Mutations in a minibinder against a bacterial response regulator

The target was a response regulator transcription factor from an Acidobacteriota bacterium, possibly a single domain of it.

Target sequence: MPVRILVADDHPVTRQGVKAILATRPDLEVCCEASDGAEALEGVLKYKPDIVVLDVSMPVMSGFTVAETIALMNLQVHVLLYTMYYSEHLLREAKRVGVQGYVSKTNAARELLQAIDRLVEGKTYFGGESSNTAAQNAGRRPLVL

Starting minibinder, 63 residues: SLYAEYRAFLRKLPSSGDKLAEVIREMRRVARRFARSDNEEDRRFGRSLERLMRLYVEYRKSQ

Computed backbone of the complex, before any changes:
């Protein structure tokens, strides 16, 4: 059975880019798309995807609000946030709301499939953490894209 | 704030799968608050909230 994925982003070109990356894997299927936060939640409830690839900056409600709703409704779906940039604050917020993954849009071609594989295994993937070194952690600010 | 009220409503859901009428009544109260917002995106979410709650009730039944 393929892994079923909902892709939520308010930009059609971004959604097509994500779908193109996912299409390189026959074990992955995009079961629905959403262009705002309410549509994303409706899609999760209706289609019951295994993973939602969720843009943070969407109209109607943010990806963080969607992720928090998923957690509070106790919905059985893995949340992978993807965003234009990394910030230590945004990463802490992502972990606080209980998402399983966090990937920069600028790294999606390299990291998206790896993150999905981790989430399928019941593990987490936080791309900003994987890019930090011990020297960077010794007082350096995270890069913001 | 509207999203604080929304979250407070959501926190009441996990223990009450058998109180459908109360869930719908409280959902309608929250949706009316969003519908009065000066923010168009909030008003859009308020209009969709009844649909979301119906889908949530069906989701709970399938679990």
């Amino acid at each position: 059975m393929p892994v079923r994925i909902l892709v939520a982003d308010d930009h059609p070109v971004t959604r097509q880019g994500v779908k193109a990356i996912l299409a390189t894997r026959p074990d992955l299927e995009v079961c629905c798309e959403a262009s705002d936060g309410a549509e994303a939640l409706e899609g999760v409830l209706k289609y019951k995807p295994d993973i939602v690839v969720l843009d943070v900056s969407m109209p109607v409600m943010s990806g963080f609000t969607v992720a928090e709703t998923i957690a509070l409704m106790n919905l059985q779906v893995h949340v992978l946030l993807y965003t234009m940039y990394y910030s230590e604050h945004l990463l802490r917020e992502a972990k606080r709301v209980g998402v399983q993954g966090y990937v920069s849009k600028t790294n999606a071609a390299r990291e998206l499939l790896q993150a999905i594989d981790r989430l399928v295994e019941g593990k987490t993937y936080f791309g900003g953490e994987s890019s930090n070194t011990a020297a960077q952690n010794a007082g350096r600010r995270p890069l913001v894209l | 704030s509207l999203y604080a009220e929304y979250r407070a409503f959501l926190r009441k859901l996990p223990s009450s799968g058998d109180k459908l009428a109360e869930v719908i009544r409280e959902m309608r109260r929250v949706a009316r608050r969003f519908a009065r917002s000066d923010n168009e995106e909030d008003r859009r979410f308020g209009r969709s909230l009844e649909r979301l709650m119906r889908l949530y009730v069906e989701y709970r039944k399938s679990q």

The site comprised two helical stretches of the target, A38 to K46 and T65 to M73, and neighboring loop residues, including D36, K48, P59 to M61, L75 and Q76. The binder faced it with helices 1 and 3. All structures and changes in binding described here were predicted, not measured. Each variant was compared with the baseline, the best design up to that point.

1. L13F/Y59L changed the binder's loop residue L13, which grazed target M73, and Y59 in helix 3, which lay against target L45, K48 and L75 and hydrogen-bonded to the Q76 backbone. The pair was predicted to destabilize the complex strongly. L59 retained only target L45, and F13 merely brushed target L72. Leucine lacks tyrosine's reach and hydroxyl, a likely part of the cost.

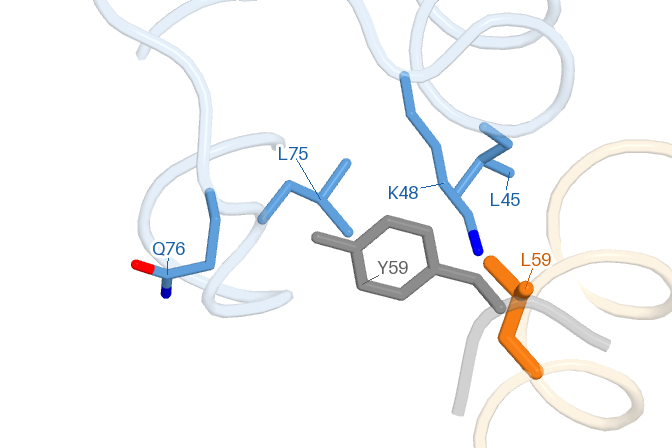
Y59L beside target L45, K48, L75 and Q76, with the old side chain gray, the new one orange and target residues blue. In every panel, a dashed line is a polar contact in that particular model; the text goes by what most predictions agree on, which may be fewer bonds.

2. S48I/L52K altered helix 3, where S48 lightly touched target A38 and E42, and L52 rested on target L41 and E42. By the model, this variant was much less likely to bind. It could not be placed reliably on the target. Burying a lysine charge against target L41 may have been costly, though S48I could also have contributed.

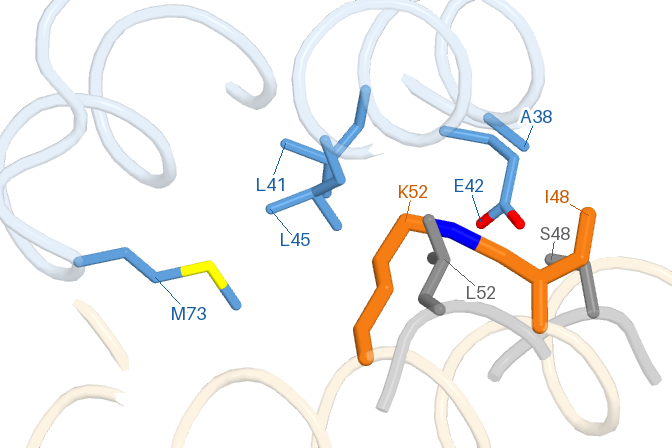
L52K and S48I with target A38, L41, E42, L45 and M73.

3. R7K/S48I combined the same isoleucine with a change at R7 in helix 1, which lay along target L72 and formed a salt bridge with E68. The prediction was strongly deleterious. K7 kept the bridge but not target L72, and I48 met target A38, while binder Y3 and E41 lost target V60. The branched isoleucine may have displaced the neighboring interface.

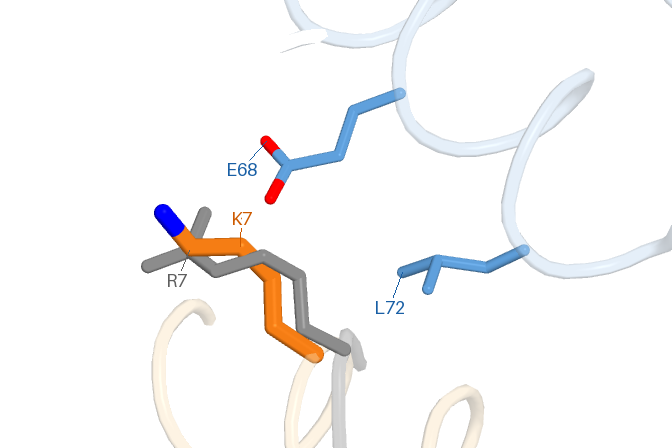
R7K with target E68 and L72.

4. Y3W/Y6W replaced two helix 1 tyrosines. Y3 touched target M61 and T65 and hydrogen-bonded to the V60 backbone, while Y6 touched and hydrogen-bonded to target T69. The mutations were predicted to stabilize the complex, and the variant became the baseline. W6 kept the T69 bond and added target M61 and M73. W3 lost the V60 bond, but binder E41 gained one to that backbone. The larger rings probably covered the methionines better.

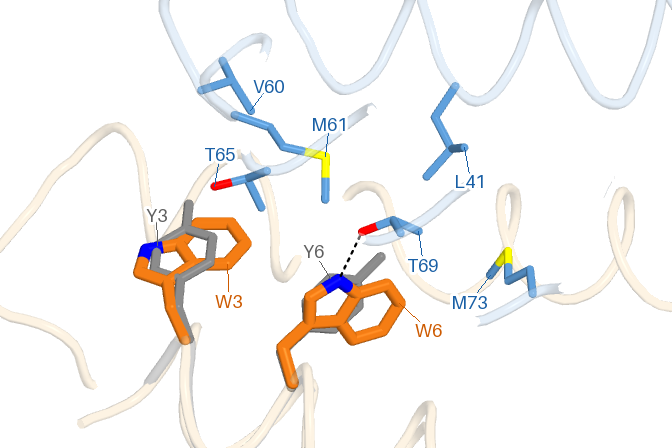
Y6W and Y3W with target V60, M61, T65, T69 and M73.

5. W6V/R44Y removed the tryptophan spanning target M61, T69 and M73, and the helix 3 arginine that touched target V60 and paired with D36. The variant was predicted to be deleterious. V6 made no lasting contact, Y44 replaced the salt bridge with a hydrogen bond, and binder E41 left the target. New contacts from binder P14 to target M73 and N74 apparently did not compensate.

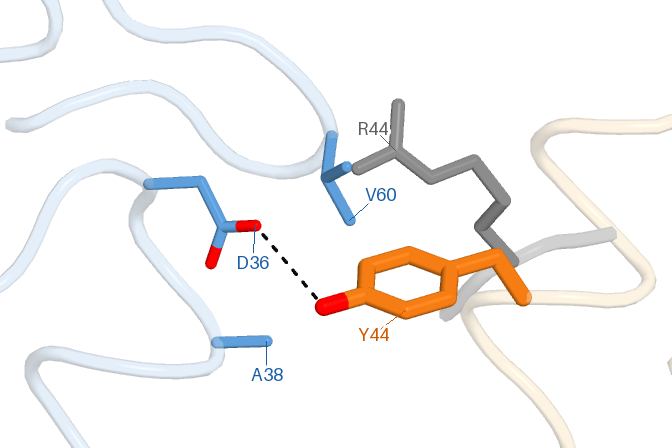
R44Y with target D36, A38 and V60.

6. W3Y/W6N restored tyrosine at position 3, over target M61 and T65, and put asparagine at position 6, over target M61, T69 and M73. Binding became far less likely, by the model, and no dependable arrangement emerged. Since Y3 had been accommodated in the starting design, the small, polar N6 was the likelier cause.

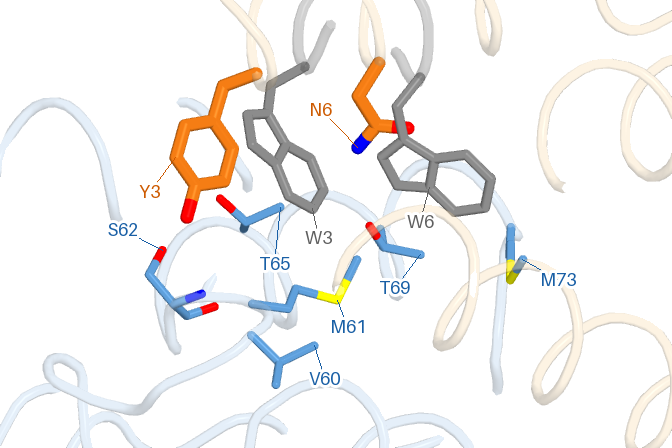
W6N and W3Y, laid onto the earlier design's pose, with target M61, T65, T69 and M73.

7. W6Y/E41Q changed the same tryptophan and the helix 3 residue E41, which sat on target P59 and V60 and bonded to the V60 backbone. The predicted effect was neutral, so the baseline stayed. Y6 retained target M61 and the T69 hydrogen bond, and Q41 reproduced the glutamate's contacts. Either hydrogen-bonding aromatic seemed adequate at position 6, and position 41 appeared not to need a charge.

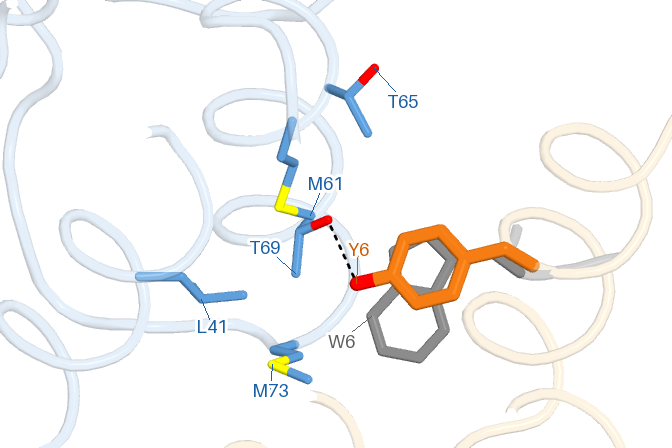
W6Y with target M61, T65, T69 and M73.

8. L13F/Y56L mutated L13, now resting on target M73, and Y56 in helix 3, which covered target L45, M73 and L75. A large destabilization was predicted. F13 kept its contact, but L56 only grazed target L45. Leucine was probably too small for this hydrophobic patch, although L13F was never tested alone.

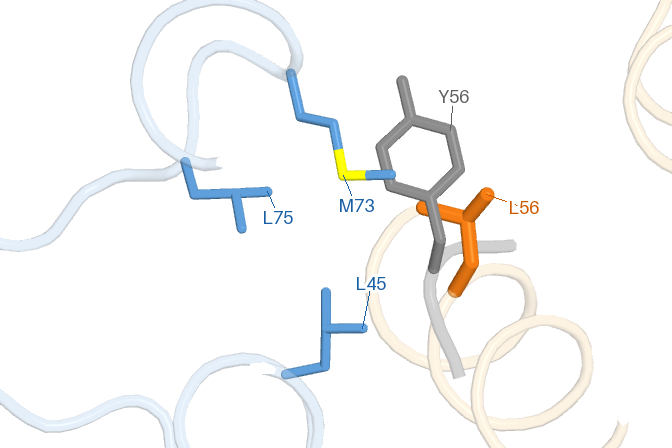
Y56L with target L45, M73 and L75.

9. L52G/Y59F removed the side chain lying on target L41, E42 and L45, and the hydroxyl of the tyrosine bonded to target Q76. The combination was predicted to be highly deleterious. The model found no convincing binding position. Glycine would leave a cavity and weaken the helix, so the hydroxyl's own importance remained unclear.

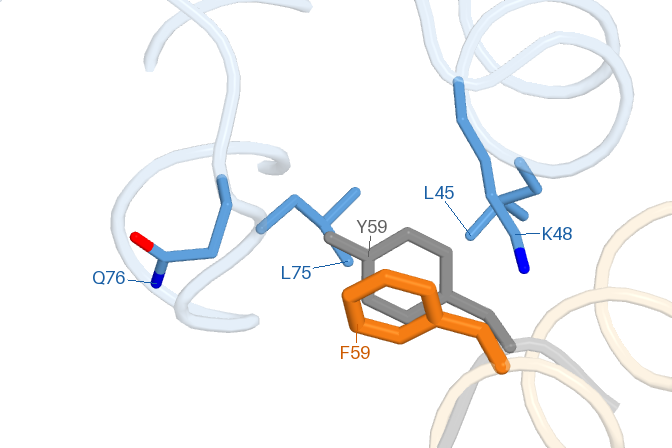
Y59F with target L45, K48, L75 and Q76.

10. E41N/L49I shortened the residue on target P59 and V60 and changed L49, a helix 3 residue without persistent target contact. Predicted stability was essentially unchanged. N41 preserved both contacts and the backbone hydrogen bond, and I49 stayed off the target. A shorter amide appeared sufficient beside this loop.

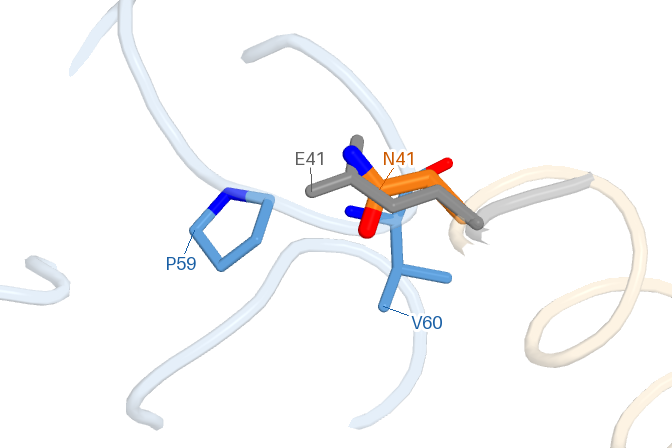
E41N with target P59 and V60.

11. Y56V/S62W replaced the tyrosine over target L45, M73 and L75, and the helix 3 serine hydrogen-bonded to target K48. The model made this variant much less likely to bind. V56 reached only target M73, and W62 lost the bond and scarcely met K48. As with Y56L, shrinking position 56 probably uncovered hydrophobic surface, though the lost bond may also have mattered.

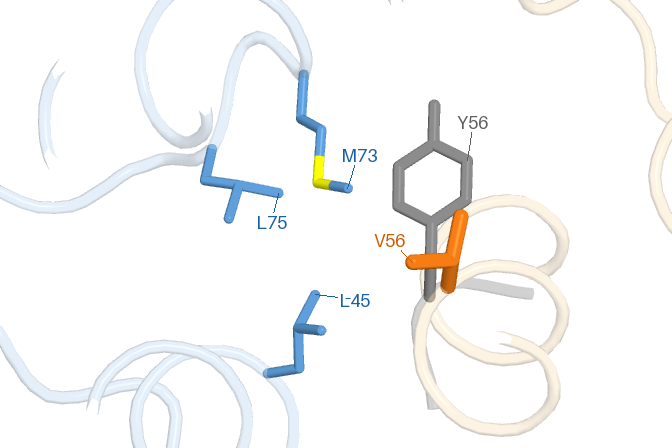
Y56V with target L45, M73 and L75.

12. R44H/F45Y changed adjacent helix 3 residues: R44, paired with target D36, and F45, seated on target V60 and M61. Together they were predicted to destabilize the complex severely. H44 lost the salt bridge, Y45 lost target V60, and binder E41 detached from the loop. Histidine is shorter and mostly uncharged, and the added hydroxyl may have suited the nonpolar surface poorly.

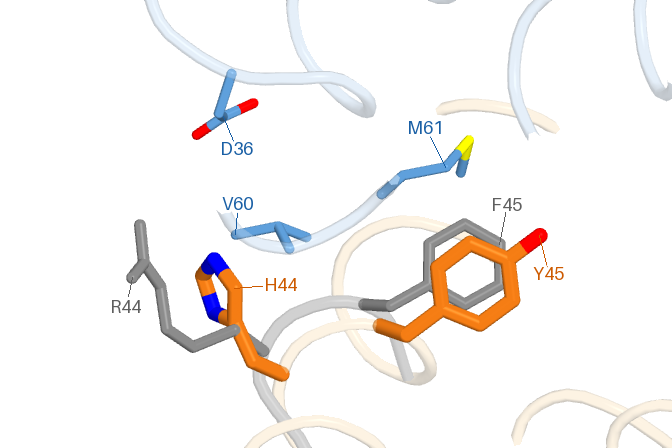
F45Y and R44H with target D36, V60 and M61.

13. E41Y/Y59D exchanged residues bonded to the target backbone at V60 and Q76, respectively. The result was predicted to be deleterious. Both bonds disappeared. D59 formed a salt bridge with target K48 but lost L75, and binder S62 lost its bond to K48. An exposed charge pair seemed a poor replacement for the ring and these hydrogen bonds.

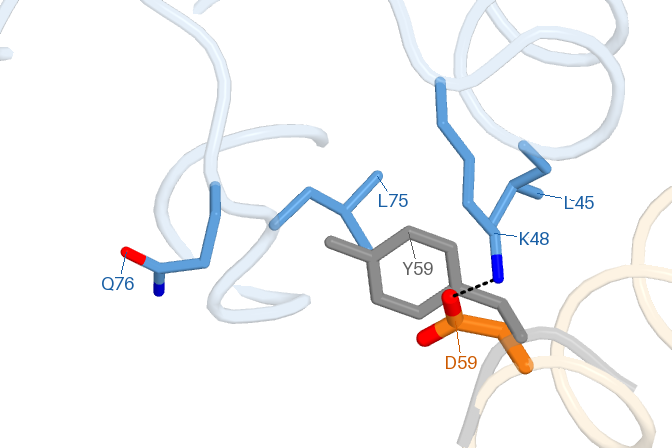
Y59D with target L45, K48, L75 and Q76.

14. M27A/L52I changed M27 in helix 2, which had no regular target contact, and L52, on target L41, E42 and L45. The pair was predicted to be beneficial and joined both tryptophans in the baseline. I52 traded target L45 for A38, binder M53 gained target M73, and A27 remained off the interface. Isoleucine may have seated helix 3 better, or alanine may have adjusted the binder's own packing.

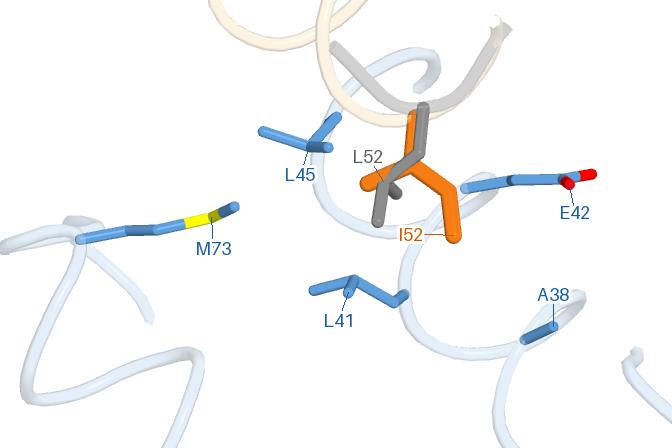
L52I with target A38, L41, E42, L45 and M73.

15. K12S/F45M replaced K12 in helix 1, which did not steadily touch the target, and F45, on target V60 and M61. By the model, binding was far less likely. M45 kept both contacts, but binder W6 lost target M61 and binder E41 lost target P59 and V60, while new contacts appeared elsewhere. Serine may have weakened the end of helix 1; the contacts gave no clear explanation.

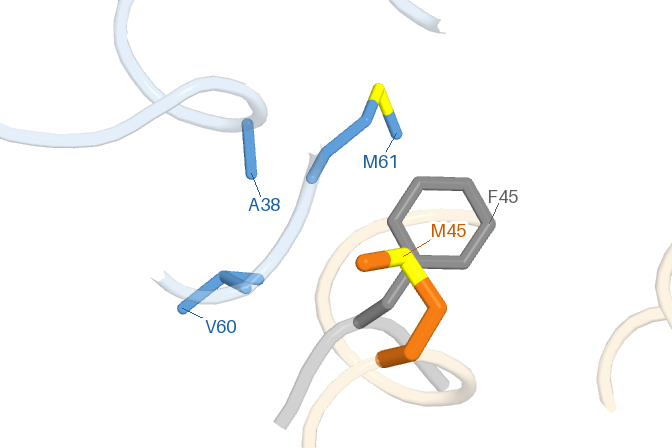
F45M with target A38, V60 and M61.

16. E41N/F45M changed two binder residues resting on the target's P59 to M61 loop. Little change in stability was predicted. M45 again held target V60 and M61, and N41 added a bond to the V60 backbone, although binder W6 lost M61. Methionine was thus tolerated here, suggesting that K12S caused the preceding loss or that N41 offset a cost of M45.

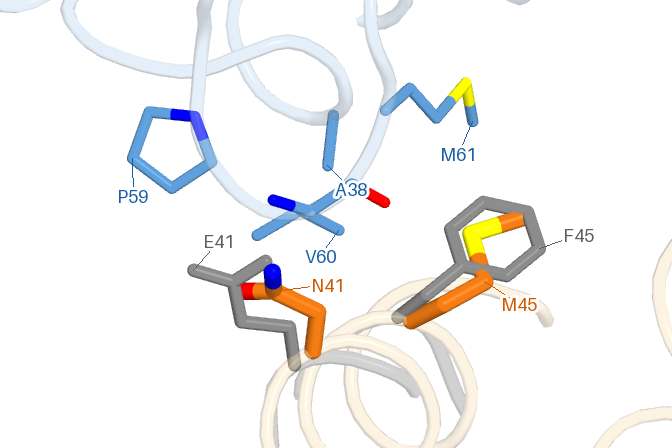
E41N and F45M with target A38, P59, V60 and M61.

17. E41N/L49I was tried on the updated baseline, where E41 touched target P59 and V60 and L49 remained off the target. It was predicted to be neutral. N41 bonded to the V60 backbone and I49 made no lasting contact. The bond may have gained little over hydrogen bonding to water.

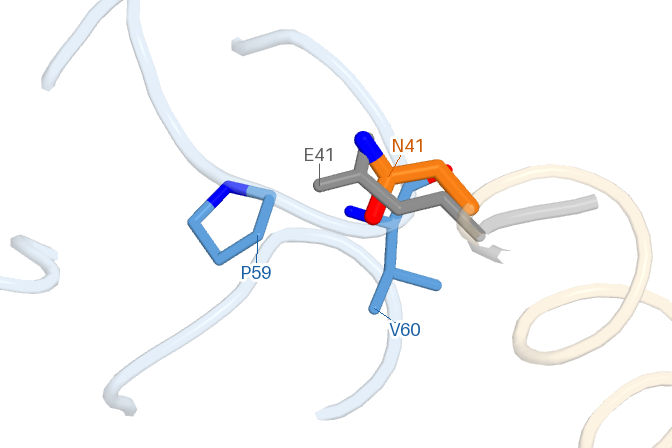
E41N beside target P59 and V60.

18. L10F/E41M mutated L10 in helix 1, nestled among target T69, L72 and M73, and E41, on target P59 and V60. The prediction was a less stable complex. Both new residues kept those partners, but binder I52 lost target A38, binder M53 lost target M73, and binder R51 approached the like-charged target K46. The bulkier F10 may have shifted helix 3, although M41 could have contributed.

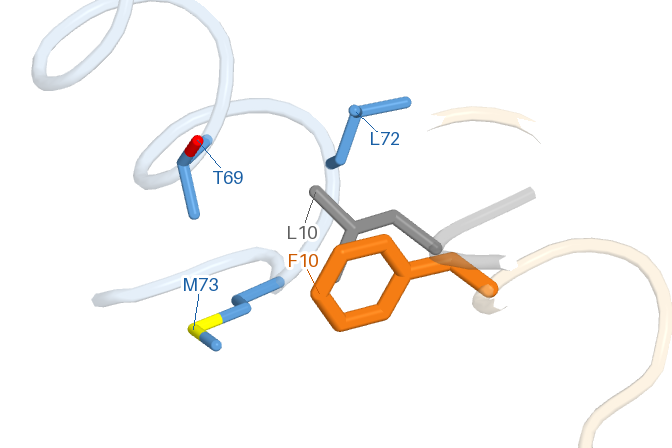
L10F with target T69, L72 and M73.

19. E41N/S48H changed the residue on target P59 and V60 and the serine skimming target A38 and E42. The variant was about as likely to bind, by the model. N41 bonded to the V60 backbone, and H48 met target A38 and hydrogen-bonded to E42. Binder I52 lost A38 and binder W6 lost target M61, perhaps cancelling these gains. Size alone therefore seemed not to explain the S48I results.

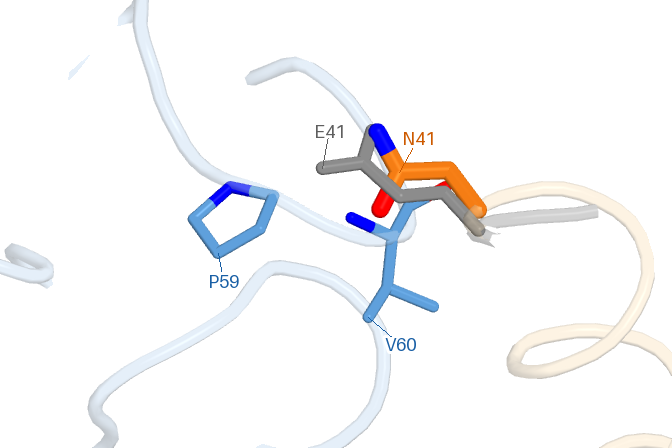
E41N with target P59 and V60.

The best design was variant 14, carrying Y3W/Y6W/M27A/L52I. It was predicted to form a far more stable complex than the starting design, with a confidently modelled interface.

Final sequence: SLWAEWRAFLRKLPSSGDKLAEVIREARRVARRFARSDNEEDRRFGRSLERIMRLYVEYRKSQ

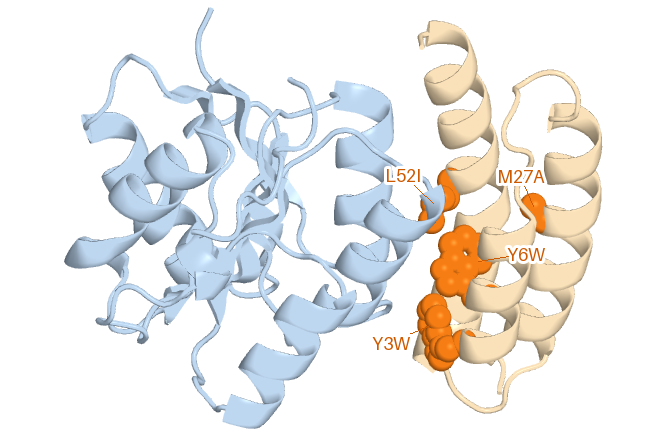
The final complex, with the target pale blue, the binder pale orange and side chains differing from the start as orange spheres.

The predictions favored a hydrophobic center with polar contacts at its edges, although paired mutations left individual contributions uncertain. On binder helix 1, they favored tryptophan at 3 over target M61 and T65, tryptophan or tyrosine at 6 bonding to target T69, and leucine at 10. On helix 3, they favored phenylalanine or possibly methionine at 45 over target V60 and M61, isoleucine at 52 against target L41, and tyrosines at 56 and 59 over target L45 and L75. At the edges, the best design paired binder R7, R44 and R51 with target E68, D36 and E42, and binder S62 with target K48. Binder position 41 accepted glutamate, glutamine or asparagine.

The predictions disfavored variants with smaller, nonaromatic residues at binder positions 6, 56 or 59, glycine or lysine at 52, isoleucine at 48, phenylalanine at 10 or 13, or loss of the arginine at 44.